This site on a DUF1439 domain-containing protein posed a mixed chemical problem: a binder had to cover aromatic and aliphatic side chains spread over strands, loops and a helix, while accommodating the acidic residues and arginines beside them.

Target sequence: MPPRLQHASRRLFLLRASAVALPLGLPLAAHAGFNFFLSEYTASREELQAEITKRFPLTQRYAEVFNVSLLDPVLALDAGANRAALTARLSINSPFLQPSTVGGMVSISSALRYDAPALALRLQDPRAERLELDGVTGRDAERLKRIGGAVAQELLQGYPLRTFKPEELRFGRKTYEIGDITVAQDEIKVQLK

Starting minibinder, 63 residues: DDNNGVSKNEQIALSALKKATEELIRMLKAGDFSKSSLKEIREQIDEVLAIMYIYYMWFVEDQ

Modelled complex:
């Protein structure tokens, strides 16, 4: 046997063994926060923040005469409560106001829910925990806080933090379902089952 | 004291109420009561009620 073929056979055998292990192994199983061997999807706070930032500002008209906007969202994770928190700038515009635009801040706390038909990880029952308005006091401030809080909660009810493409949940011949959602300090972990 | 009997802001609110109510009437007259259209009708009812809430809060409670 020529020495070249003997050496090439040894190298080719080692490369084939490595290539077989690599294509079927970790790179496909642990892609984009998915780990199908651990049956887990992980999204970092930073990744979720980036997706949220792309979709803001959120604006809703209320009673035809108020325009309420949420801007510059900051996502925080509350591991102890298993909740997400969202702080945003609030802007309320109306001809009923002098000045016609009032700024402020709102802090929202929410549970998380998986919406299986939509393949979406959503906020569930967001609550405006704190709302502050600039340059407004008394009865007008109380009225605007009620409007701003209600609209902020409605804008964020069912808000999708992450929507999966169907192909992201397939590995091999199995299509995975989403199970338990766990909020950690800097990430959200989701069971794949 | 309002020399015209209705302030500018009250006129804006009443105009909004009229327009929202006319839209609700249009939707009902169209006669489409499919599930998706009933959802839209319910949302329009909620809009009329929200405008009434604002009108009452700004122009009635302060009386």
């Amino acid at each position: 046997m020529p020495p070249r073929l003997q050496h090439a056979s040894r190298r080719l055998f080692l490369l084939r063994a490595s290539a077989v292990a690599l294509p079927l192994g970790l790179p496909l199983a642990a892609h984009a926060g998915f780990n199908f061997f651990l049956s887990e999807y992980t999204a970092s706070r930073e990744e979720l923040q980036a997706e949220i930032t792309k979709r803001f500002p959120l604006t809703q008209r209320y009673a035809e005469v108020f325009n309420v906007s949420l801007l510059d969202p900051v996502l925080a994770l509350d591991a102890g409560a298993n909740r997400a928190a969202l702080t945003a700038r609030l802007s309320i515009n109306s001809p009923f106001l002098q000045p016609s635009t009032v700024g402020g801040m709102v802090s929202i706390s929410s549970a998380l829910r998986y919406d299986a038909p939509a393949l979406a990880l959503r906020l569930q029952d967001p609550r405006a925990e704190r709302l502050e308005l600039d340059g407004v006091t008394g009865r007008d401030a109380e009225r605007l806080k009620r409007i701003g809080g209600a609209v902020a909660q409605e804008l964020l009810q069912g808000y999708p933090l992450r929507t999966f493409k169907p192909e992201e949940l397939r590995f091999g011949r199995k299509t995975y379902e989403i199970g338990d959602i766990t909020v950690a300090q800097d990430e959200i972990k989701v069971q794949l089952k | 004291d309002d020399n015209n009997g209705v302030s500018k802001n009250e006129q804006i609110a009443l105009s909004a109420l009229k327009k929202a109510t006319e839209e609700l009437i249009r939707m009902l007259k169209a006669g489409d009561f499919s599930k998706s259209s009933l959802k839209e009708i319910r949302e329009q009812i909620d809009e009329v009620l929200a405008i009434m809430y604002i009108y009452y809060m700004w122009f009635v409670e302060d009386q």

All structures and effects on binding were computed, with each outcome read from the score of a modelled interface and none measured.

At the start, I54, M57 and W58 on the binder's second helix covered a patch that included target F66, F96 and I147. Binder I12, on the first helix, rested against target P95, and binder D62 formed salt bridges with target R139 and R143. Each mutant was built on and compared with the baseline, the best design up to that point.

## Mutant 1: I12K

The replacement I12K scored below the starting design and was dropped. Isoleucine had lain against the ring of target P95, and with lysine the binder could not be placed reliably. A charged, flexible side chain was probably a poor substitute in this setting.

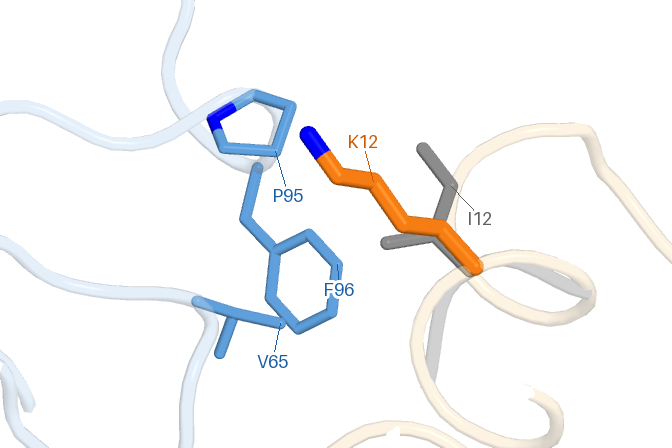
I12K overlaid on the baseline pose near target V65, P95 and F96, with the old side chain gray, the new one orange and target residues blue. In every panel, a dashed line is a polar contact in that particular model; the text counts only contacts that most of the models share.

## Mutant 2: N4D, A13L, K35E

With N4D, A13L and K35E, the modelled interface improved, and all three entered the baseline. On the first helix, A13 had only grazed target F96, whereas the longer leucine lay against its ring. Binder positions 4 and 35 had no consistent target contact, so A13L was the likeliest contributor, though it was not isolated. The pose also shifted: binder E47 reached target A63, while binder A16 lost target E64 and binder I54 lost target A63 and I147.

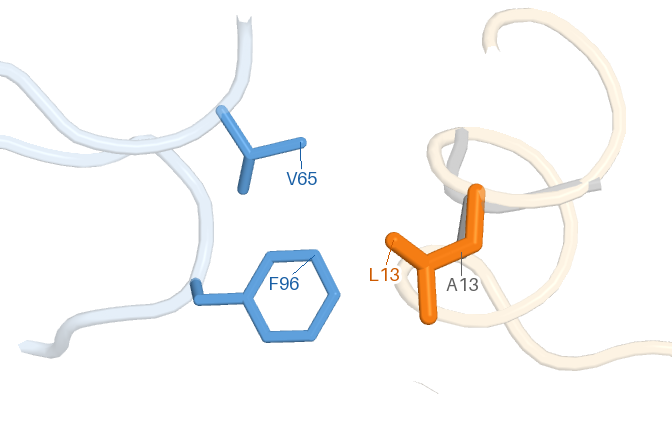
A13L near target V65 and F96, with the old binder overlaid on the new pose.

## Mutant 3: E43K

E43K scored about level with the baseline and was not kept. Neither side chain at this second-helix position engaged the target steadily, which probably explained why reversing the charge mattered so little.

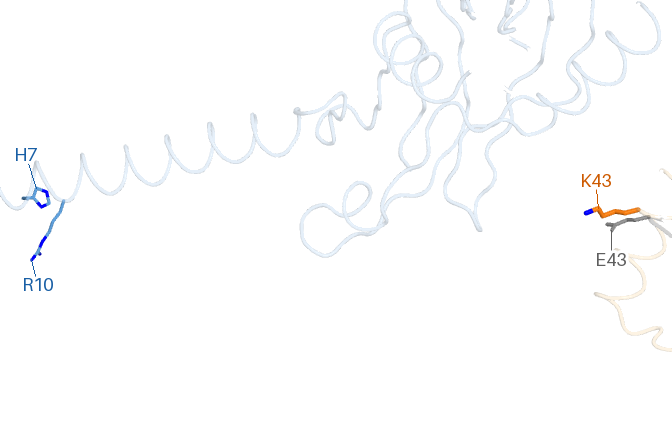
E43K shown with target H7 and R10.

## Mutant 4: D46N, A50G

The second-helix pair D46N and A50G was superior by the score and was carried forward. Binder position 46 had no lasting partner before or after. A50 had pressed against target Y62 and A63, which glycine only brushed, while binder W58 gained contact with target L144. Removing the methyl group may have let the helix settle differently, but the loss of charge at position 46 could also have contributed.

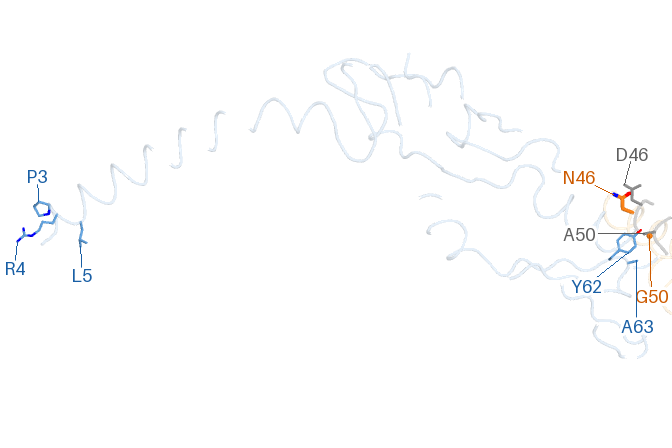
A50G and D46N shown with target P3, R4, L5, Y62 and A63.

## Mutant 5: E47I

E47I was predicted to boost binding and joined the baseline. On the second helix, the glutamate had hydrogen-bonded to the backbone of target E64, but had also held its negative charge near that residue's carboxylate. Isoleucine kept the contacts with target A63 and E64, and binder I12 gained contact with target P95. Relief of charge repulsion plausibly outweighed the lost hydrogen bond.

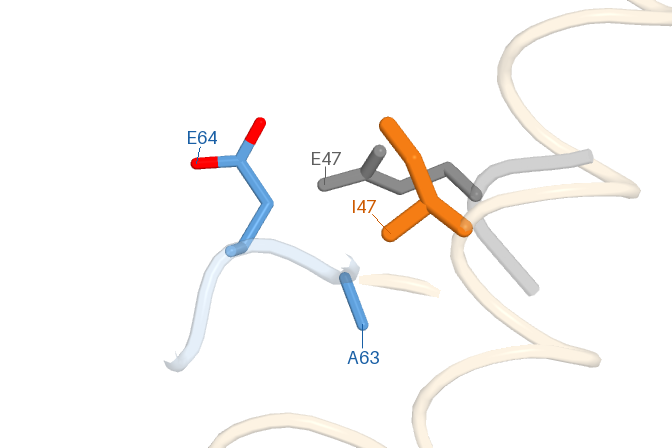
E47I beside target A63 and E64.

## Mutant 6: L13F, I51L, I54K

Together, L13F, I51L and I54K scored far below the baseline and were discarded. No dependable pose emerged. Binder L13 had contacted target V65 and F96, binder I51 target A63, and binder I54 target Y62, V65, F66 and F96. Burying a lysine among those hydrophobic residues was the most obvious suspect, although the other two changes in shape could not be excluded.

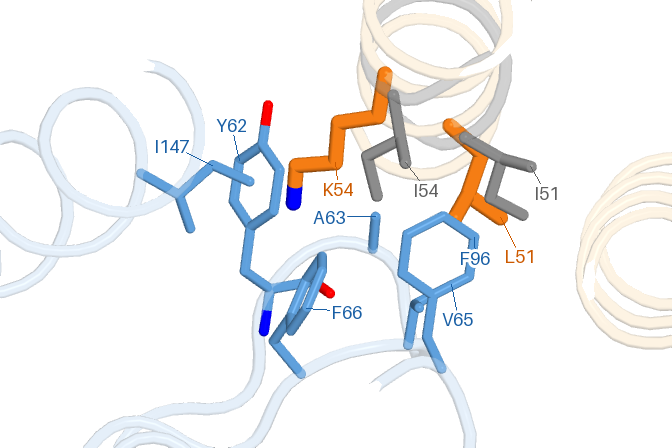
I54K and I51L overlaid on the baseline pose near target Y62, A63, V65, F66 and F96.

## Mutant 7: D2E, S36P, I47K

The modelled interface deteriorated sharply with D2E, S36P and I47K, and none was retained. Binder K47 formed a salt bridge with target E64 but gave up target A63. Binder I54 lost target V65, and binder W58 lost both target L144 and a hydrogen bond to target D140. Binder positions 2 and 36 lacked steady contacts, though proline could have disturbed the second helix. Whatever the cause, the new salt bridge did not compensate.

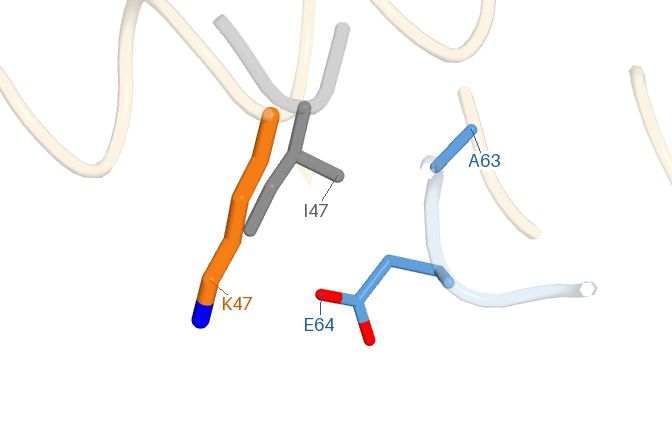
I47K beside target A63 and E64.

## Mutant 8: Q44M, W58F

Q44M with W58F was far inferior by the score, so the baseline stood. Tryptophan had spanned target F96, R143, L144 and I147 and hydrogen-bonded to target D140. The smaller phenylalanine kept only target F96 and R143. Binder position 44 made no consistent contact in either form, which pointed toward W58F.

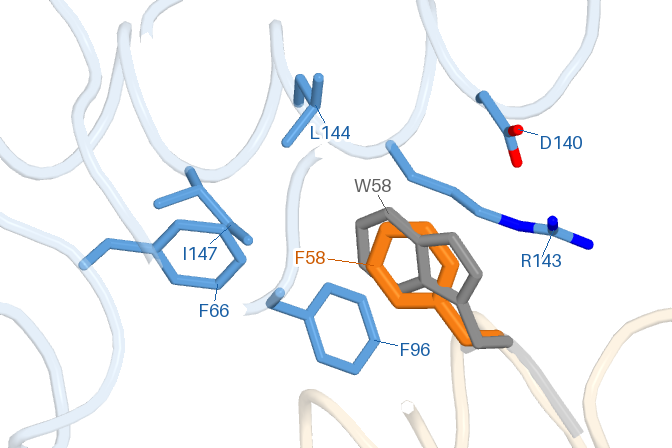
W58F among target F66, F96, D140, R143, L144 and I147.

## Mutant 9: I51Y

I51Y was predicted to diminish binding greatly and was rejected. Isoleucine on the second helix had sat against target A63, and the tyrosine mutant had no trustworthy placement. The larger ring may have lacked room in this pose.

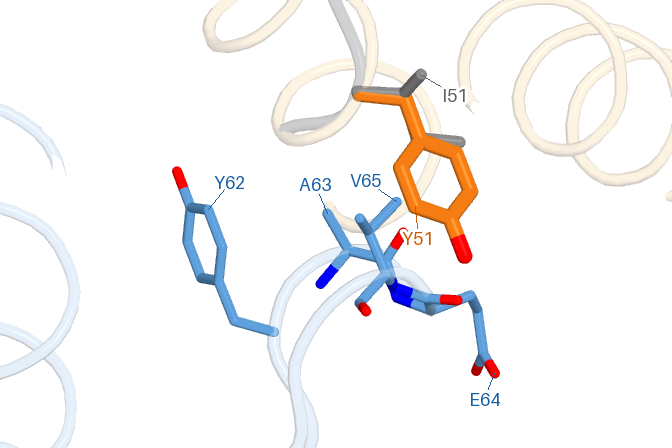
I51Y overlaid on the baseline pose near target Y62, A63, E64 and V65.

## Mutant 10: W58F

Alone, W58F scored far below the baseline and was set aside. The contacts with target L144 and I147 vanished again, as did the hydrogen bond to target D140, so Q44M was not needed for the earlier loss. This pose seemed to depend on the indole's reach and its NH donor.

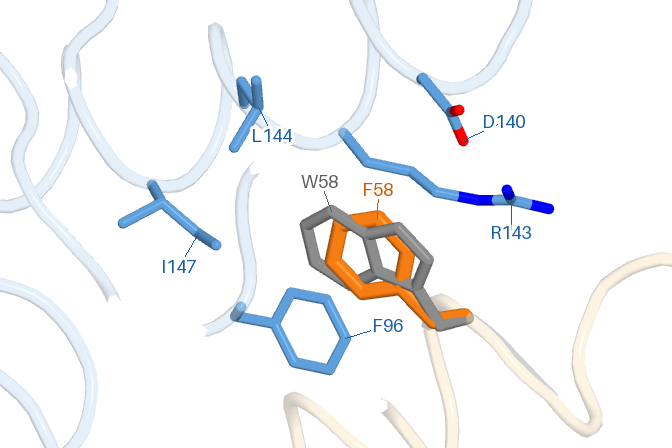
W58F near target F96, D140, R143, L144 and I147, with the old binder overlaid on the new pose.

## Mutant 11: K8Y, N9I, I47K

Combining K8Y, N9I and I47K gave a design far inferior by the score, and the baseline was unchanged. In the binder's N-terminal loop, K8 had skimmed target P95, while N9 had contacted target F96 and hydrogen-bonded to its backbone. An isoleucine side chain could not make that bond, and I47K changed the residue facing target A63 and E64. The pose was too uncertain for contacts to identify the cause.

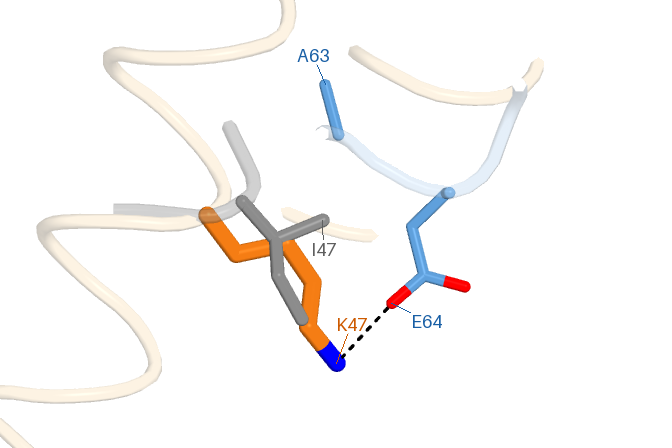
I47K shown with target A63 and E64.

## Mutant 12: I12K

When I12K was repeated on this later baseline, the modelled interface deteriorated severely, and the mutant was dropped. Isoleucine had contacted target P95 and F96. Lysine lay along target F96 and L97 and hydrogen-bonded to the backbone of target P95 and L97. However, binder I54 and W58 both lost target F96, and binder I51 lost target A63. The new polar bonds apparently came at the expense of second-helix packing.

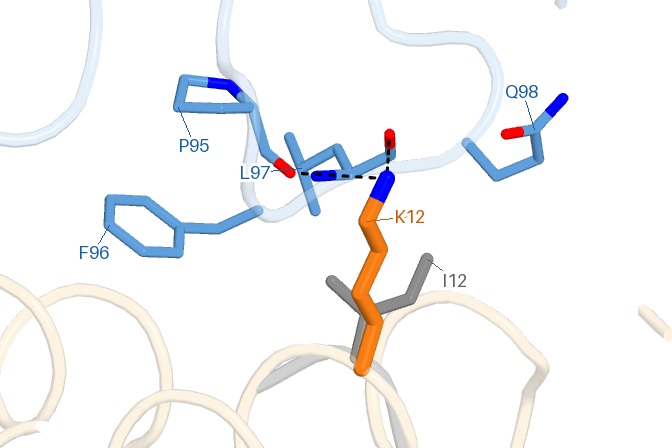
I12K near target P95, F96, L97 and Q98, with the old binder overlaid on the new pose.

## Mutant 13: K8M, I12K, W58F

K8M, I12K and W58F together scored above the baseline and replaced it. The pose shifted. Where binder K8 had scarcely reached target P95, methionine nestled against target F66 and F96 and made a backbone hydrogen bond with target D140. Binder K12 kept target F96, and binder F58 met target F66, D140, R143, L144 and I147. Binder D2 gained contact with target R139, and binder N3 bonded to the backbone of target R139 and D140. In exchange, binder N9 lost its earlier contacts with target F96, and binder I47 lost target A63.

I12K and W58F had each scored far below this same baseline. M8 therefore probably anchored an arrangement that accommodated them, although K8M was never tested alone.

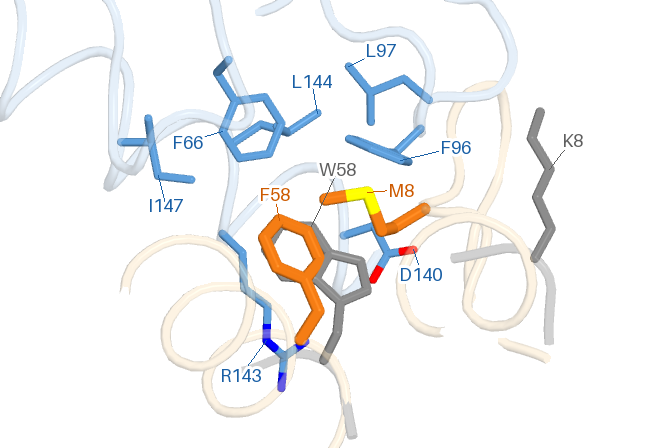
W58F and K8M among target F66, F96, L97, D140, R143, L144 and I147.

## Mutant 14: G5I, V6W, N9Q

The loop replacements G5I, V6W and N9Q were predicted to diminish binding steeply and were not adopted. The mutant could not be positioned with confidence. Binder V6 had fitted among target P99, V102, V136, A141 and L144, binder G5 had lightly met target Q98, P99 and V136, and binder N9 had paired backbones with target F96. Tryptophan may have overfilled the pocket, or losing glycine may have restricted the loop; the effects were not separated.

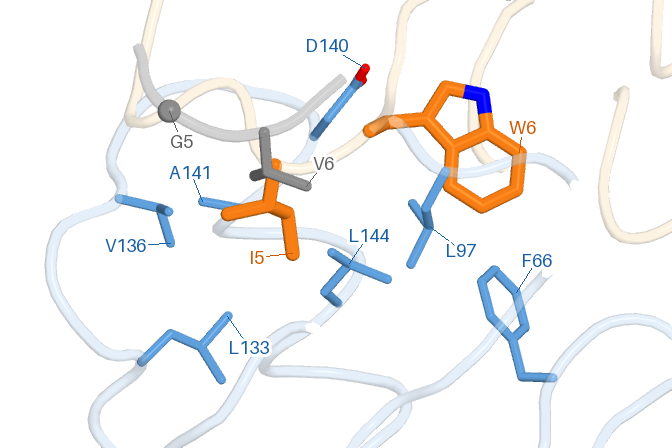
V6W and G5I overlaid on the baseline pose near target L97, V136, A141 and L144.

## Mutant 15: I51Y

Tried again, I51Y was superior by the score and was kept. In the shifted pose, isoleucine had made only glancing contact with target A63 and V65, whereas tyrosine rested against target V65. Binder M8 added contact with target D140 and binder K12 bonded to the backbone of target P95, while binder L13 lost target V65. The shift had probably opened space that the ring lacked in mutant 9.

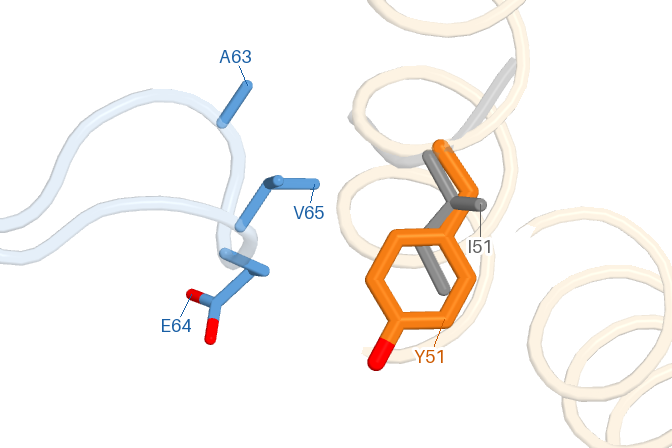
I51Y beside target A63, E64 and V65.

## The final design and the target's preferences

Mutant 15 was the best design overall, scoring far above the start with a confidently predicted interface. It carried N4D, K8M, I12K, A13L, K35E, D46N, E47I, A50G, I51Y and W58F.

Final sequence: DDNDGVSMNEQKLLSALKKATEELIRMLKAGDFSESSLKEIREQINIVLGYMYIYYMFFVEDQ

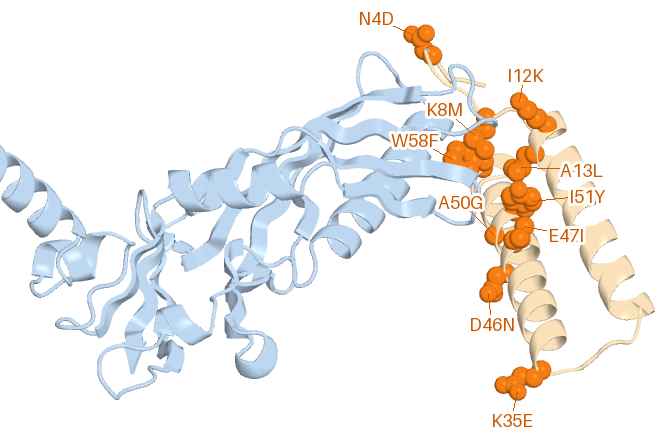
The final complex, with the target pale blue, the binder pale orange and side chains that differ from the start as orange spheres.

The predictions favored hydrophobic coverage of target F66, F96 and their neighbours, supplied by binder M8, L13, I54, M57 and an aromatic residue at 58. Binder V6 filled an adjoining pocket, with backbone hydrogen bonds securing its loop. At the rim, binder E61 and D62 paired with target R146 and R143, respectively, and isoleucine was preferred to glutamate at binder position 47, facing target E64.

They disfavored mutants with lysine at binder position 47 or 54, or bulky residues at 5 and 6, although those replacements were only tested in combinations. Other preferences depended on the pose. Before the binder's N-terminal loop engaged the target helix, the models favored I12, I51 and W58; afterward, they accommodated K12 and F58 and favored Y51.